# Fitting a minibinder to a DUF2726 protein

A surface that mixes aromatic rings with polar and charged groups poses a chemical problem: covering the rings can displace water favorably, but covering a polar group costs energy unless it finds a new partner. The site studied here, on a DUF2726 domain-containing protein from Paenibacillus, was such a surface. All structures and outcomes below were computed, with each predicted complex judged at its interface, and none was measured.

Target sequence: MWTLLSELLNQDDKYNNLIFTTQVYLKNLLNNTAKLNDEELSYVKHNSSVDFVIYYKLNKQPLLVIEVDGFSYHENNVQQSRRDVLKNGILKKYDLPLLRLATTGSNEEEKIKNELDKVLMGG

Starting binder, 63 residues: SSEDRDLRFYIEFYRKKLENLREMLAEMERNGGKDPFYSYEELQEDYEHAERIYNALLRRAAQ

Predicted structure:
């Protein structure tokens, strides 16, 4: 997984200034908490994570959040749905693009490249 | 091959996911088992689920 993303980011000069990390706490994606209501602030403090984040290397600006569906045991229950709504709403408030991948899918590398290129083109 | 990269991708992903879940469980234990969004049981079940998948992936890689 590190090797796959590392290879992907080394394939092309347009990715030179990018790094990635995995299992990132949602709170670490936010510059501040000013846009969060009390429930969202409590959620961020007691921490769900996102699966992957791609950043600009120099300023650590997050560019793309990647979530892989089907990795969670509690997927599709009421409490998970509530947590997903909070997470998605927070990401939207901070203008952080989200790519969802399926665990049974193919072409994960191509999908990541396409979304990353879209974000880099000013999208 | 693309199957080998996919397998390595999921093995490393689940390895890190297990590390994160262990840290969340340890933090919850230090906080008296309380969290408004998770129960200790729910996190433990998430850990055991991820562990089963990880072990299955390792067995596939050994074939």
């Amino acid at each position: 997984m590190w090797t796959l993303l590392s290879e992907l980011l080394n394939q092309d000069d347009k990715y030179n200034n990018l790094i990635f990390t995995t299992q990132v706490y949602l709170k670490n994606l936010l510059n501040n908490t000013a846009k969060l209501n009390d429930e969202e602030l409590s959620y961020v403090k007691h921490n769900s994570s996102v699966d992957f984040v791609i950043y600009y290397k120099l300023n650590k600006q997050p560019l793309l959040v990647i979530e892989v569906d089907g990795f969670s045991y509690h997927e599709n229950n009421v409490q998970q749905s509530r947590r997903d709504v909070l997470k998605n709403g927070i990401l939207k408030k901070y203008d952080l693009p989200l790519l969802r991948l399926a665990t049974t899918g193919s072409n994960e590398e191509e999908k990541i490249k396409n979304e990353l290129d879209k974000v880099l083109m000013g999208g | 091959s693309s199957e080998d990269r996919d397998l390595r991708f999921y093995i490393e992903f689940y390895r890190k996911k297990l590390e994160n879940l262990r840290e969340m469980l340890a933090e919850m234990e230090r906080n008296g088992g309380k969290d408004p969004f998770y129960s200790y049981e729910e996190l433990q079940e998430d850990y055991e689920h991820a562990e089963r998948i990880y072990n299955a992936l390792l067995r596939r890689a050994a074939q």

Each design was built from the working design, the best so far, and compared with it. Substitutions always refer to the binder.

## The two helices and their connecting loop

Design 1 changed Tyr14 to Phe in helix 1, Phe37 to Lys in the loop and Glu45 to Met in helix 2. The starting binder had no reliable placement on the target, so these residues had no known partners. Predicted affinity worsened. The variant could not be placed either, leaving the cause unclear.

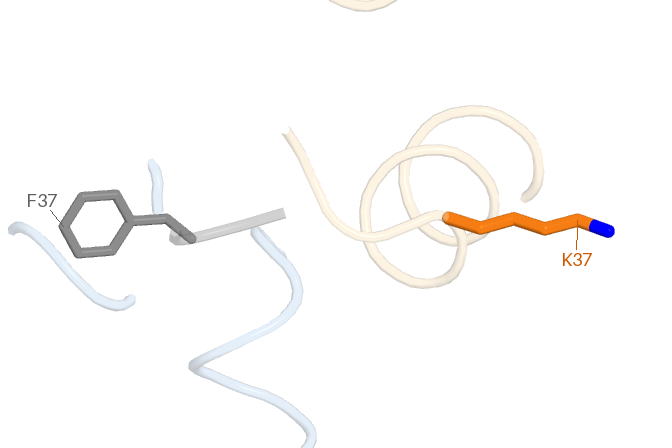
Phe37 to Lys, with the old binder overlaid on the new pose and no target residue near enough to draw; close-ups show old side chains in gray, new ones in orange and target residues in blue. Here and below, any dashes link polar atoms that lie close in one sampled model; the description keeps to bonds found in a majority of the models.

Design 2 changed Arg15 to Leu in helix 1, and Glu42 to Met and Asp46 to Tyr in helix 2, again without known partners. Judged against the working design, it had diminished predicted binding. Trading charges for bulky neutral side chains produced no trustworthy complex to interpret.

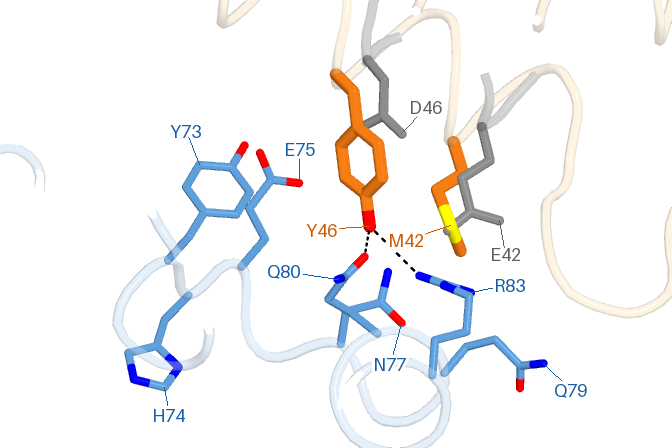
Glu42 to Met and Asp46 to Tyr, with the target's Tyr73, His74, Glu75 and Arg83.

Design 3 changed Tyr10 to Arg in helix 1, another position without an assigned partner. The substitution improved predicted binding and was carried forward. A credible complex emerged, with Arg10 against the target's Trp2. Arginine can lay its positive, flat end over an aromatic ring, which may have helped settle the helix.

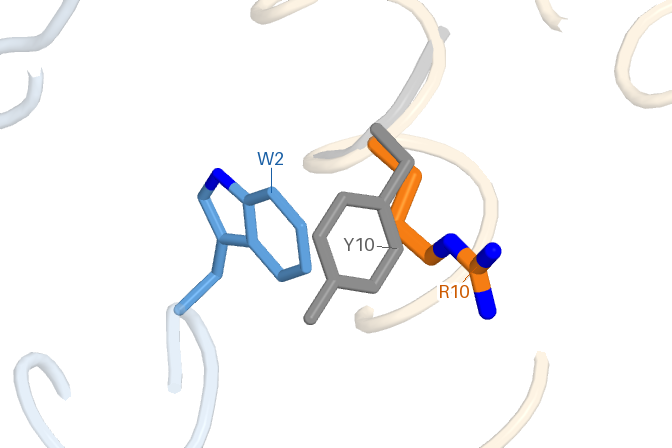
Tyr10 to Arg beside the target's Trp2, with the old binder overlaid on the new pose.

## Helix 1 and the target's Trp2, Gln23 and Tyr25

Design 4 changed Ser2 to Met and Phe9 to Tyr in helix 1. Ser2 had grazed the target's Thr3, while Phe9 lay against its Trp2 and Ser6. Predicted binding was essentially unchanged, and neither substitution was kept. Met2 rested on Thr3, and Tyr9 touched Trp2 and the target's Phe20, apparently exchanging one adequate fit for another.

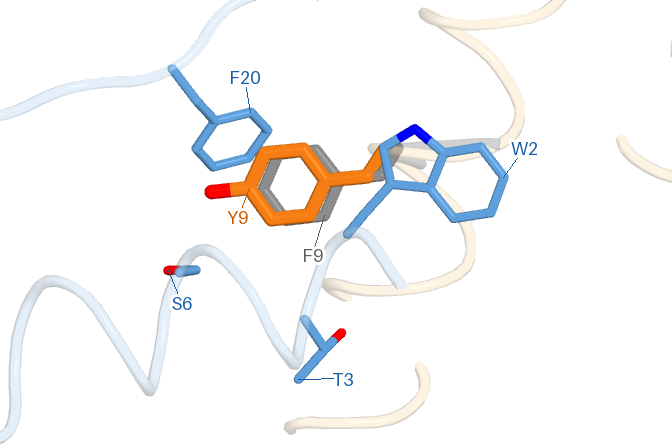
Phe9 to Tyr, with the target's Trp2, Thr3, Ser6 and Phe20.

Design 5 changed Arg5 to Leu, Phe13 to Tyr and Glu45 to Arg. Arg5 had no stable partner, Phe13 nestled among the target's Trp2, Thr22, Gln23, Asp51, Phe52 and Phe71, and Glu45 touched its Tyr73 and hydrogen-bonded to its His74. Modelled binding held steady, so the working design stayed.

Leu5 brushed the target's Thr3. Tyr13 hydrogen-bonded to Gln23 and Asp51 but left Phe52, while Arg45 formed a salt bridge with the target's Glu75 as helix 2 lost its hold on His74. Gains and losses may have cancelled, especially since new hydrogen bonds merely replace bonds to water.

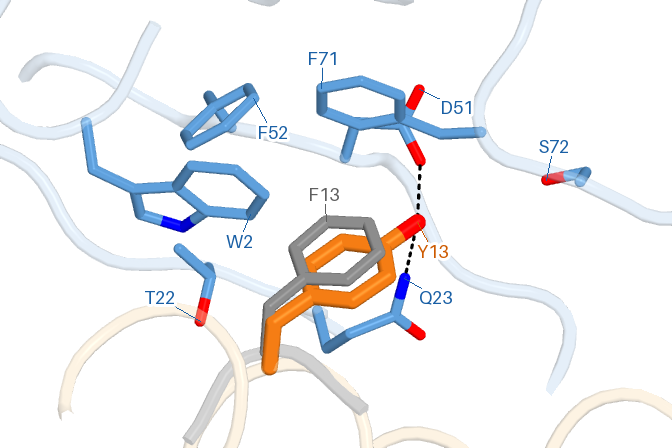
Phe13 to Tyr, with the target's Trp2, Thr22, Gln23, Asp51, Phe52 and Phe71.

Design 6 changed Lys17 to Gly and Glu23 to Asp in helix 1. Lys17 had leaned on the target's Gln23, and Glu23 hydrogen-bonded to its Tyr25. The binding outlook was computed to be negative, and the design was discarded. No reliable pose remained. Glycine destabilizes helices and aspartate has less reach than glutamate, so either could have contributed.

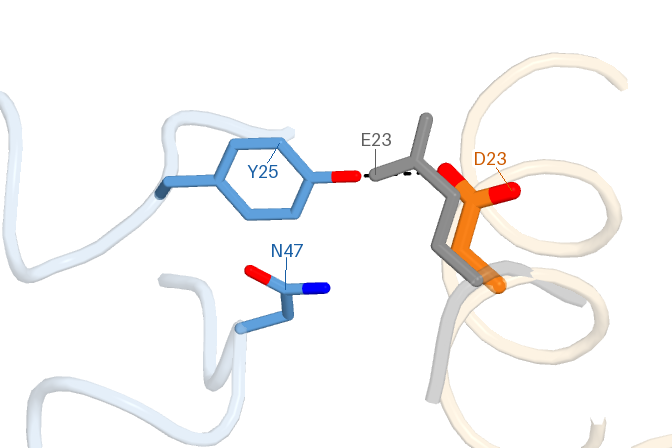
Glu23 to Asp, with the target's Tyr25 and Asn47.

## The polar surface from His46 to Arg83

Design 7 changed Asn20 to Phe in helix 1 and Glu42 to Trp in helix 2. Asn20 had hydrogen-bonded to the target's Tyr25, while Glu42 touched its His74 and paired with its Arg83. Predicted affinity worsened, and neither change was retained. The binder's placement became uncertain, plausibly because bulky rings could not replace those polar pairings.

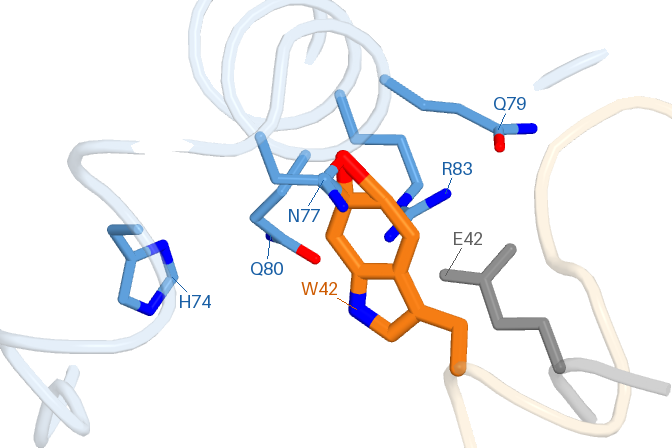
Glu42 to Trp, with the target's His74, Asn77, Gln79, Gln80 and Arg83.

Design 8 changed the partnerless Arg5 to Leu and the loop's Asp35 to Ala. Asp35 had hydrogen-bonded to the target's His46. Against the working design, which stayed in place, the pair made no appreciable difference to predicted binding. Leu5 found no lasting contact and Ala35 only skimmed His46, suggesting that this hydrogen bond was dispensable.

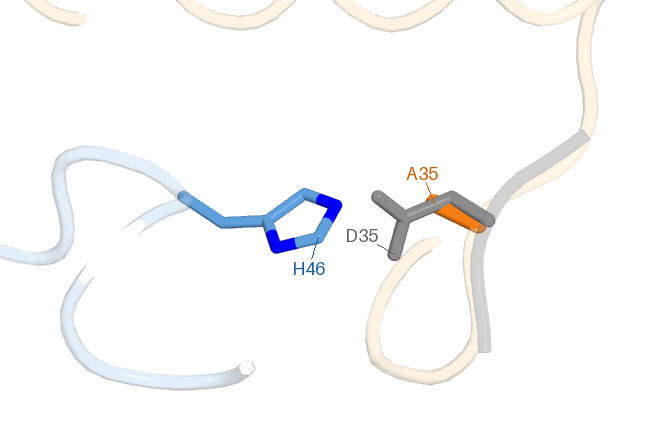
Asp35 to Ala beside the target's His46.

## The target's Trp2, Glu7 and Glu75

Design 9 changed Phe9 to Val, Glu45 to Arg and, also in helix 2, His49 to Lys. Phe9 had touched the target's Trp2 and Ser6, Glu45 its Tyr73 and His74, and His49 its Tyr73. The substitutions had little effect on predicted binding and were dropped. Val9 still reached Trp2 and Arg45 paired with the target's Glu75, but neither Arg45 nor Lys49 held Tyr73. That loss, along with the His74 contacts, may have offset the salt bridge.

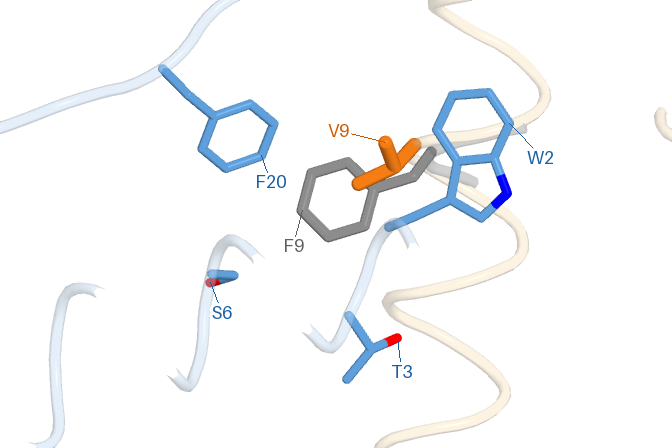
Phe9 to Val, with the target's Trp2, Thr3, Ser6 and Phe20.

Design 10 changed Ser2 to Arg, Phe9 to Ile and Glu45 to Arg. The old residues had met the target at Thr3, at Trp2 and Ser6, and at Tyr73 and His74, respectively. Binding was predicted to improve, and this became the working design.

Arg2 formed a salt bridge with the target's Glu7, Ile9 stayed against Trp2, and Arg45 paired with the target's Glu75 while retaining Tyr73. The binder's Lys16 and Lys17 gained hydrogen bonds to the target's Thr22 backbone and Ser72. Matching charges at separate sites probably helped, although Arg45 had already appeared in two neutral designs and no single substitution could claim the gain.

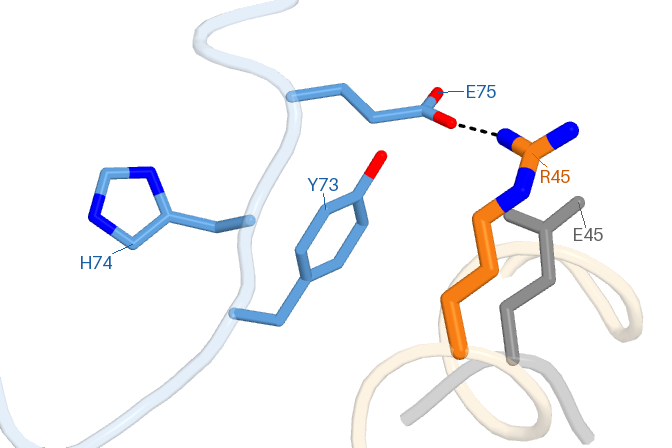
Glu45 to Arg, with the target's Tyr73, His74 and Glu75.

## The loop and the target's Tyr73 region

Design 11 changed Arg2, Asp35 and Phe37 each to Tyr. Arg2 had paired with the target's Glu7, Asp35 had bonded to its His46, and Phe37 sat among its Glu39, Ser42, Tyr43, His46, Arg83 and Leu86. Modelled binding was lower, and the design was set aside. Tyr2 and Tyr35 touched the same partners without the salt bridge or hydrogen bond, while Tyr37 lost Ser42 and His46. The missing charge pair or a poorer loop fit could explain the decline.

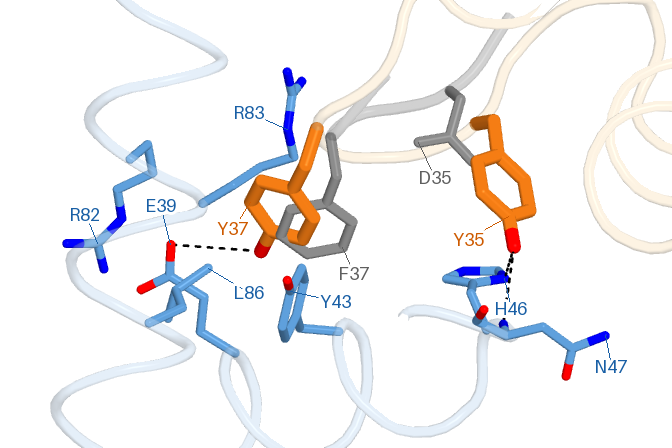
Phe37 to Tyr and Asp35 to Tyr, with target residues including Glu39, Tyr43, His46, Arg83 and Leu86.

Design 12 changed Arg2 to Asn, the loop's Tyr38 to Leu and Arg45 to Lys. The arginines had paired with the target's Glu7 and Glu75, and Tyr38 rested against its Tyr43, His46 and Arg83. The predicted binding outlook was strongly negative, so nothing was kept. No dependable pose survived, perhaps because three separate anchors were disturbed together.

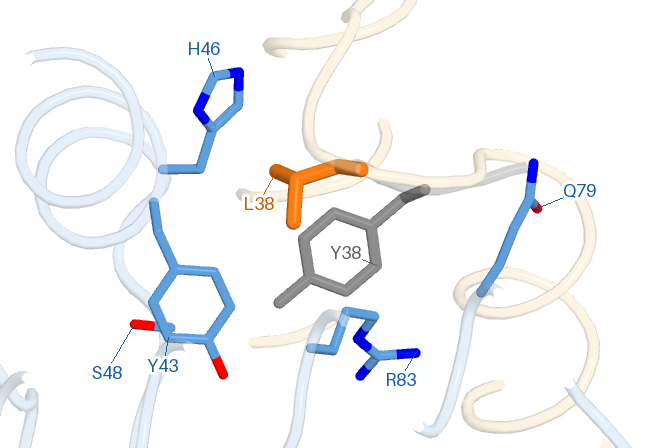
Tyr38 to Leu, with the target's Tyr43, His46, Ser48, Gln79 and Arg83.

Design 13 changed Tyr14 to Ile and Arg45 to His. Tyr14 had touched the target's Trp2, and Arg45 its Tyr73 and Glu75. Predicted affinity worsened sharply, and the working design stood. The variant could not be placed reliably. Isoleucine lacks a ring to offer Trp2, and histidine is shorter than arginine and mostly uncharged, so both were plausible culprits.

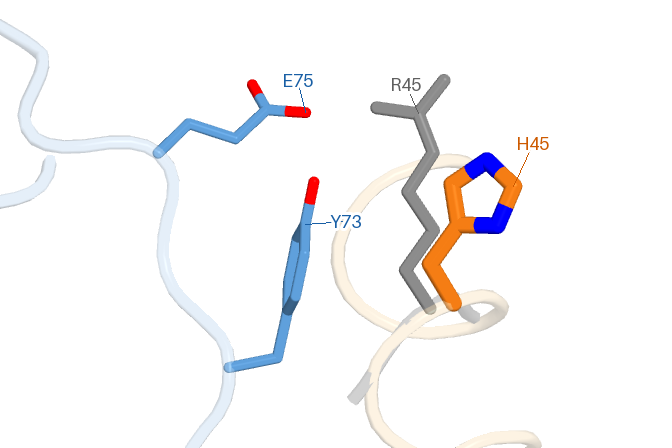
Arg45 to His near the target's Tyr73 and Glu75, with the variant overlaid on the earlier design's pose.

Design 14 changed Arg5 to Leu and Asp46 to Met. Arg5 had brushed the target's Ser6, while Asp46 lay against its Tyr73 and hydrogen-bonded to that residue's backbone. Judged against the working design, predicted binding improved greatly, and both substitutions were carried forward.

Leu5 settled against the target's Thr3 and Met46 against Tyr73. The binder's Tyr14 and Asn20 gained hydrogen bonds to the target's Phe71 backbone and Ser49. Flexible, nonpolar methionine could cover the Tyr73 ring without the cost of shielding a charge from water. Leu5 had appeared in two neutral designs, making Met46 the likelier contributor, though it was never tested alone.

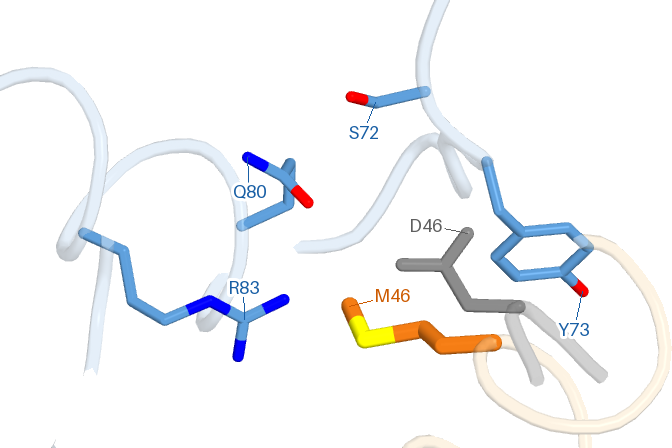
Asp46 to Met, with the target's Ser72, Tyr73, Gln80 and Arg83.

## Along the face of helix 1

Design 15 changed Leu5 to Tyr and Lys17 to Ala. Leu5 had touched the target's Thr3, while Lys17 lay along its Gln23 and hydrogen-bonded to its Ser72. The pair greatly weakened predicted binding and was discarded. Tyr5 had no steady partner, and Ala17 reached only Gln23. The binder's Tyr14 left Trp2 and Asn20 lost its hydrogen bonds, suggesting that the whole helix sat less well.

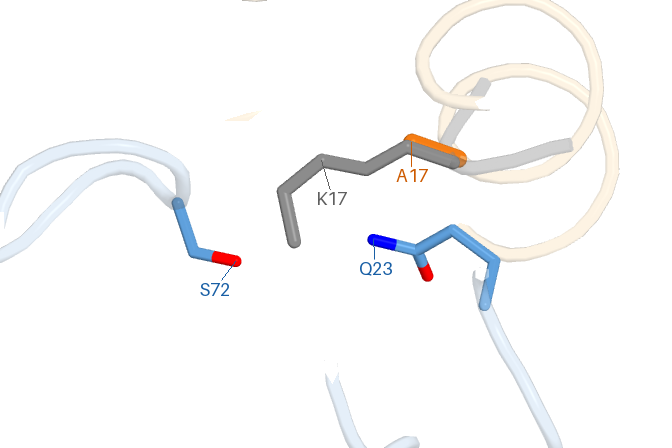
Lys17 to Ala, with the target's Gln23 and Ser72.

Design 16 changed Asp6 to Ala and Leu18 to Ala in helix 1. Asp6 had only grazed the target's Trp2 and Thr3, and Leu18 had no stable target contact. Binding was expected to improve, and this became the working design. The alanines added no contacts and Asn20 lost its bond to the target's Ser49, so the contacts did not explain the gain. Alanine's preference for helices may have contributed.

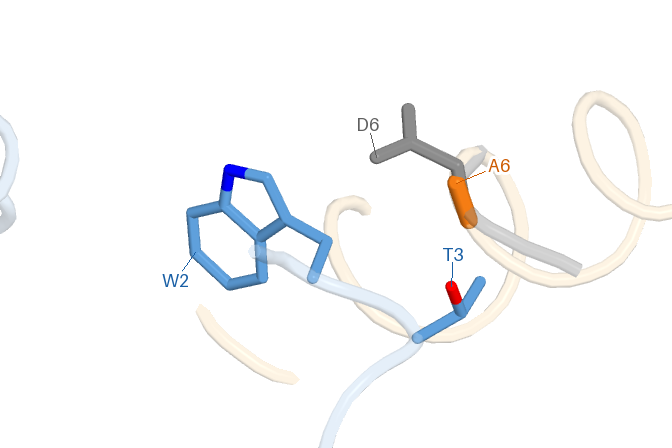
Asp6 to Ala, with the target's Trp2 and Thr3.

Design 17 changed Phe13 to Leu and Glu23 to Asp. Phe13 had occupied its pocket among the target's Trp2, Thr22, Gln23, Asp51, Phe52 and Phe71, and Glu23 hydrogen-bonded to its Tyr25 and Asn47. Modelled binding was far lower, and neither change was kept. Leu13 lost Trp2, Asp51 and Phe71, while Asp23 merely brushed its former partners. Both replacements were probably too small to span the interface.

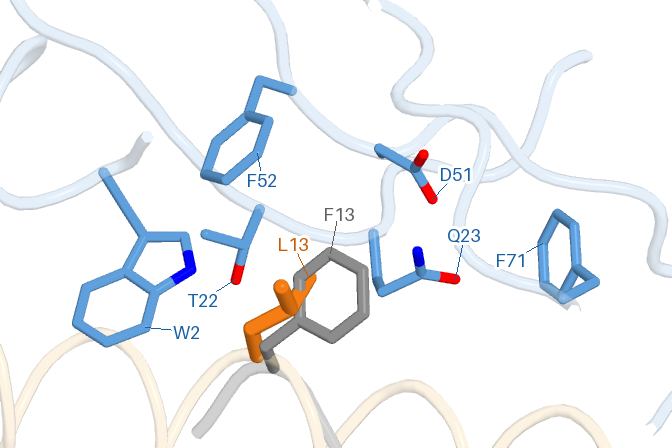
Phe13 to Leu, with the target's Trp2, Thr22, Gln23, Asp51, Phe52 and Phe71.

## The whole interface

Design 16 was the best overall, with a confidently modelled interface and far better predicted binding than the start. It carried Arg2, Leu5, Ala6, Ile9, Arg10, Ala18, Arg45 and Met46 as its substitutions.

Final binder: SREDLALRIRIEFYRKKAENLREMLAEMERNGGKDPFYSYEELQRMYEHAERIYNALLRRAAQ

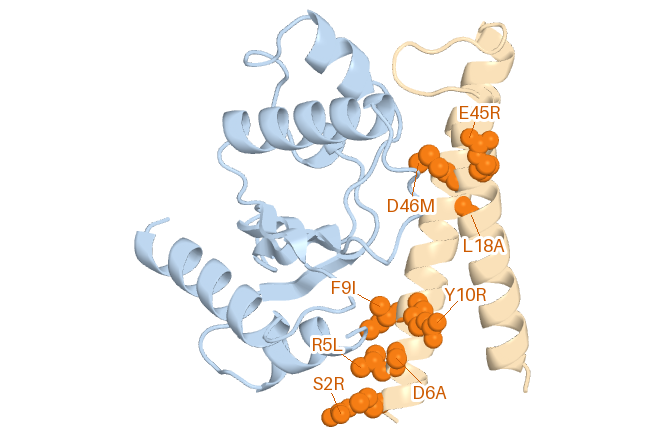
The final complex, with the target in pale blue, the binder in pale orange and side chains that differ from the start as orange spheres.

Along helix 1, the predictions favored aromatic rings at binder positions 13 and 14, near the target's Trp2 and Phe71, with Arg10 beside Trp2, the only substitution tested alone. Leu5 suited the target's Thr3, and position 9 tolerated several largely nonpolar side chains. Lys17, Asn20 and Glu23 supplied polar groups that reached the target's Ser72, Tyr25 and Asn47.

In the loop, the favored designs kept Phe37 and Tyr38 against the target's His46 and Arg83. Helix 2 offered nonpolar Met46 to the target's Tyr73, and the binder's Arg2, Arg45 and Glu42 complemented the target's Glu7, Glu75 and Arg83, respectively.

The predictions argued against shortening Lys17 or Glu23, removing the rings at positions 13, 14 and 38, and putting bulky aromatics in place of polar partners such as Arg2, Asn20 and Glu42. Each of these warnings came from combined substitutions, so its individual weight remained uncertain.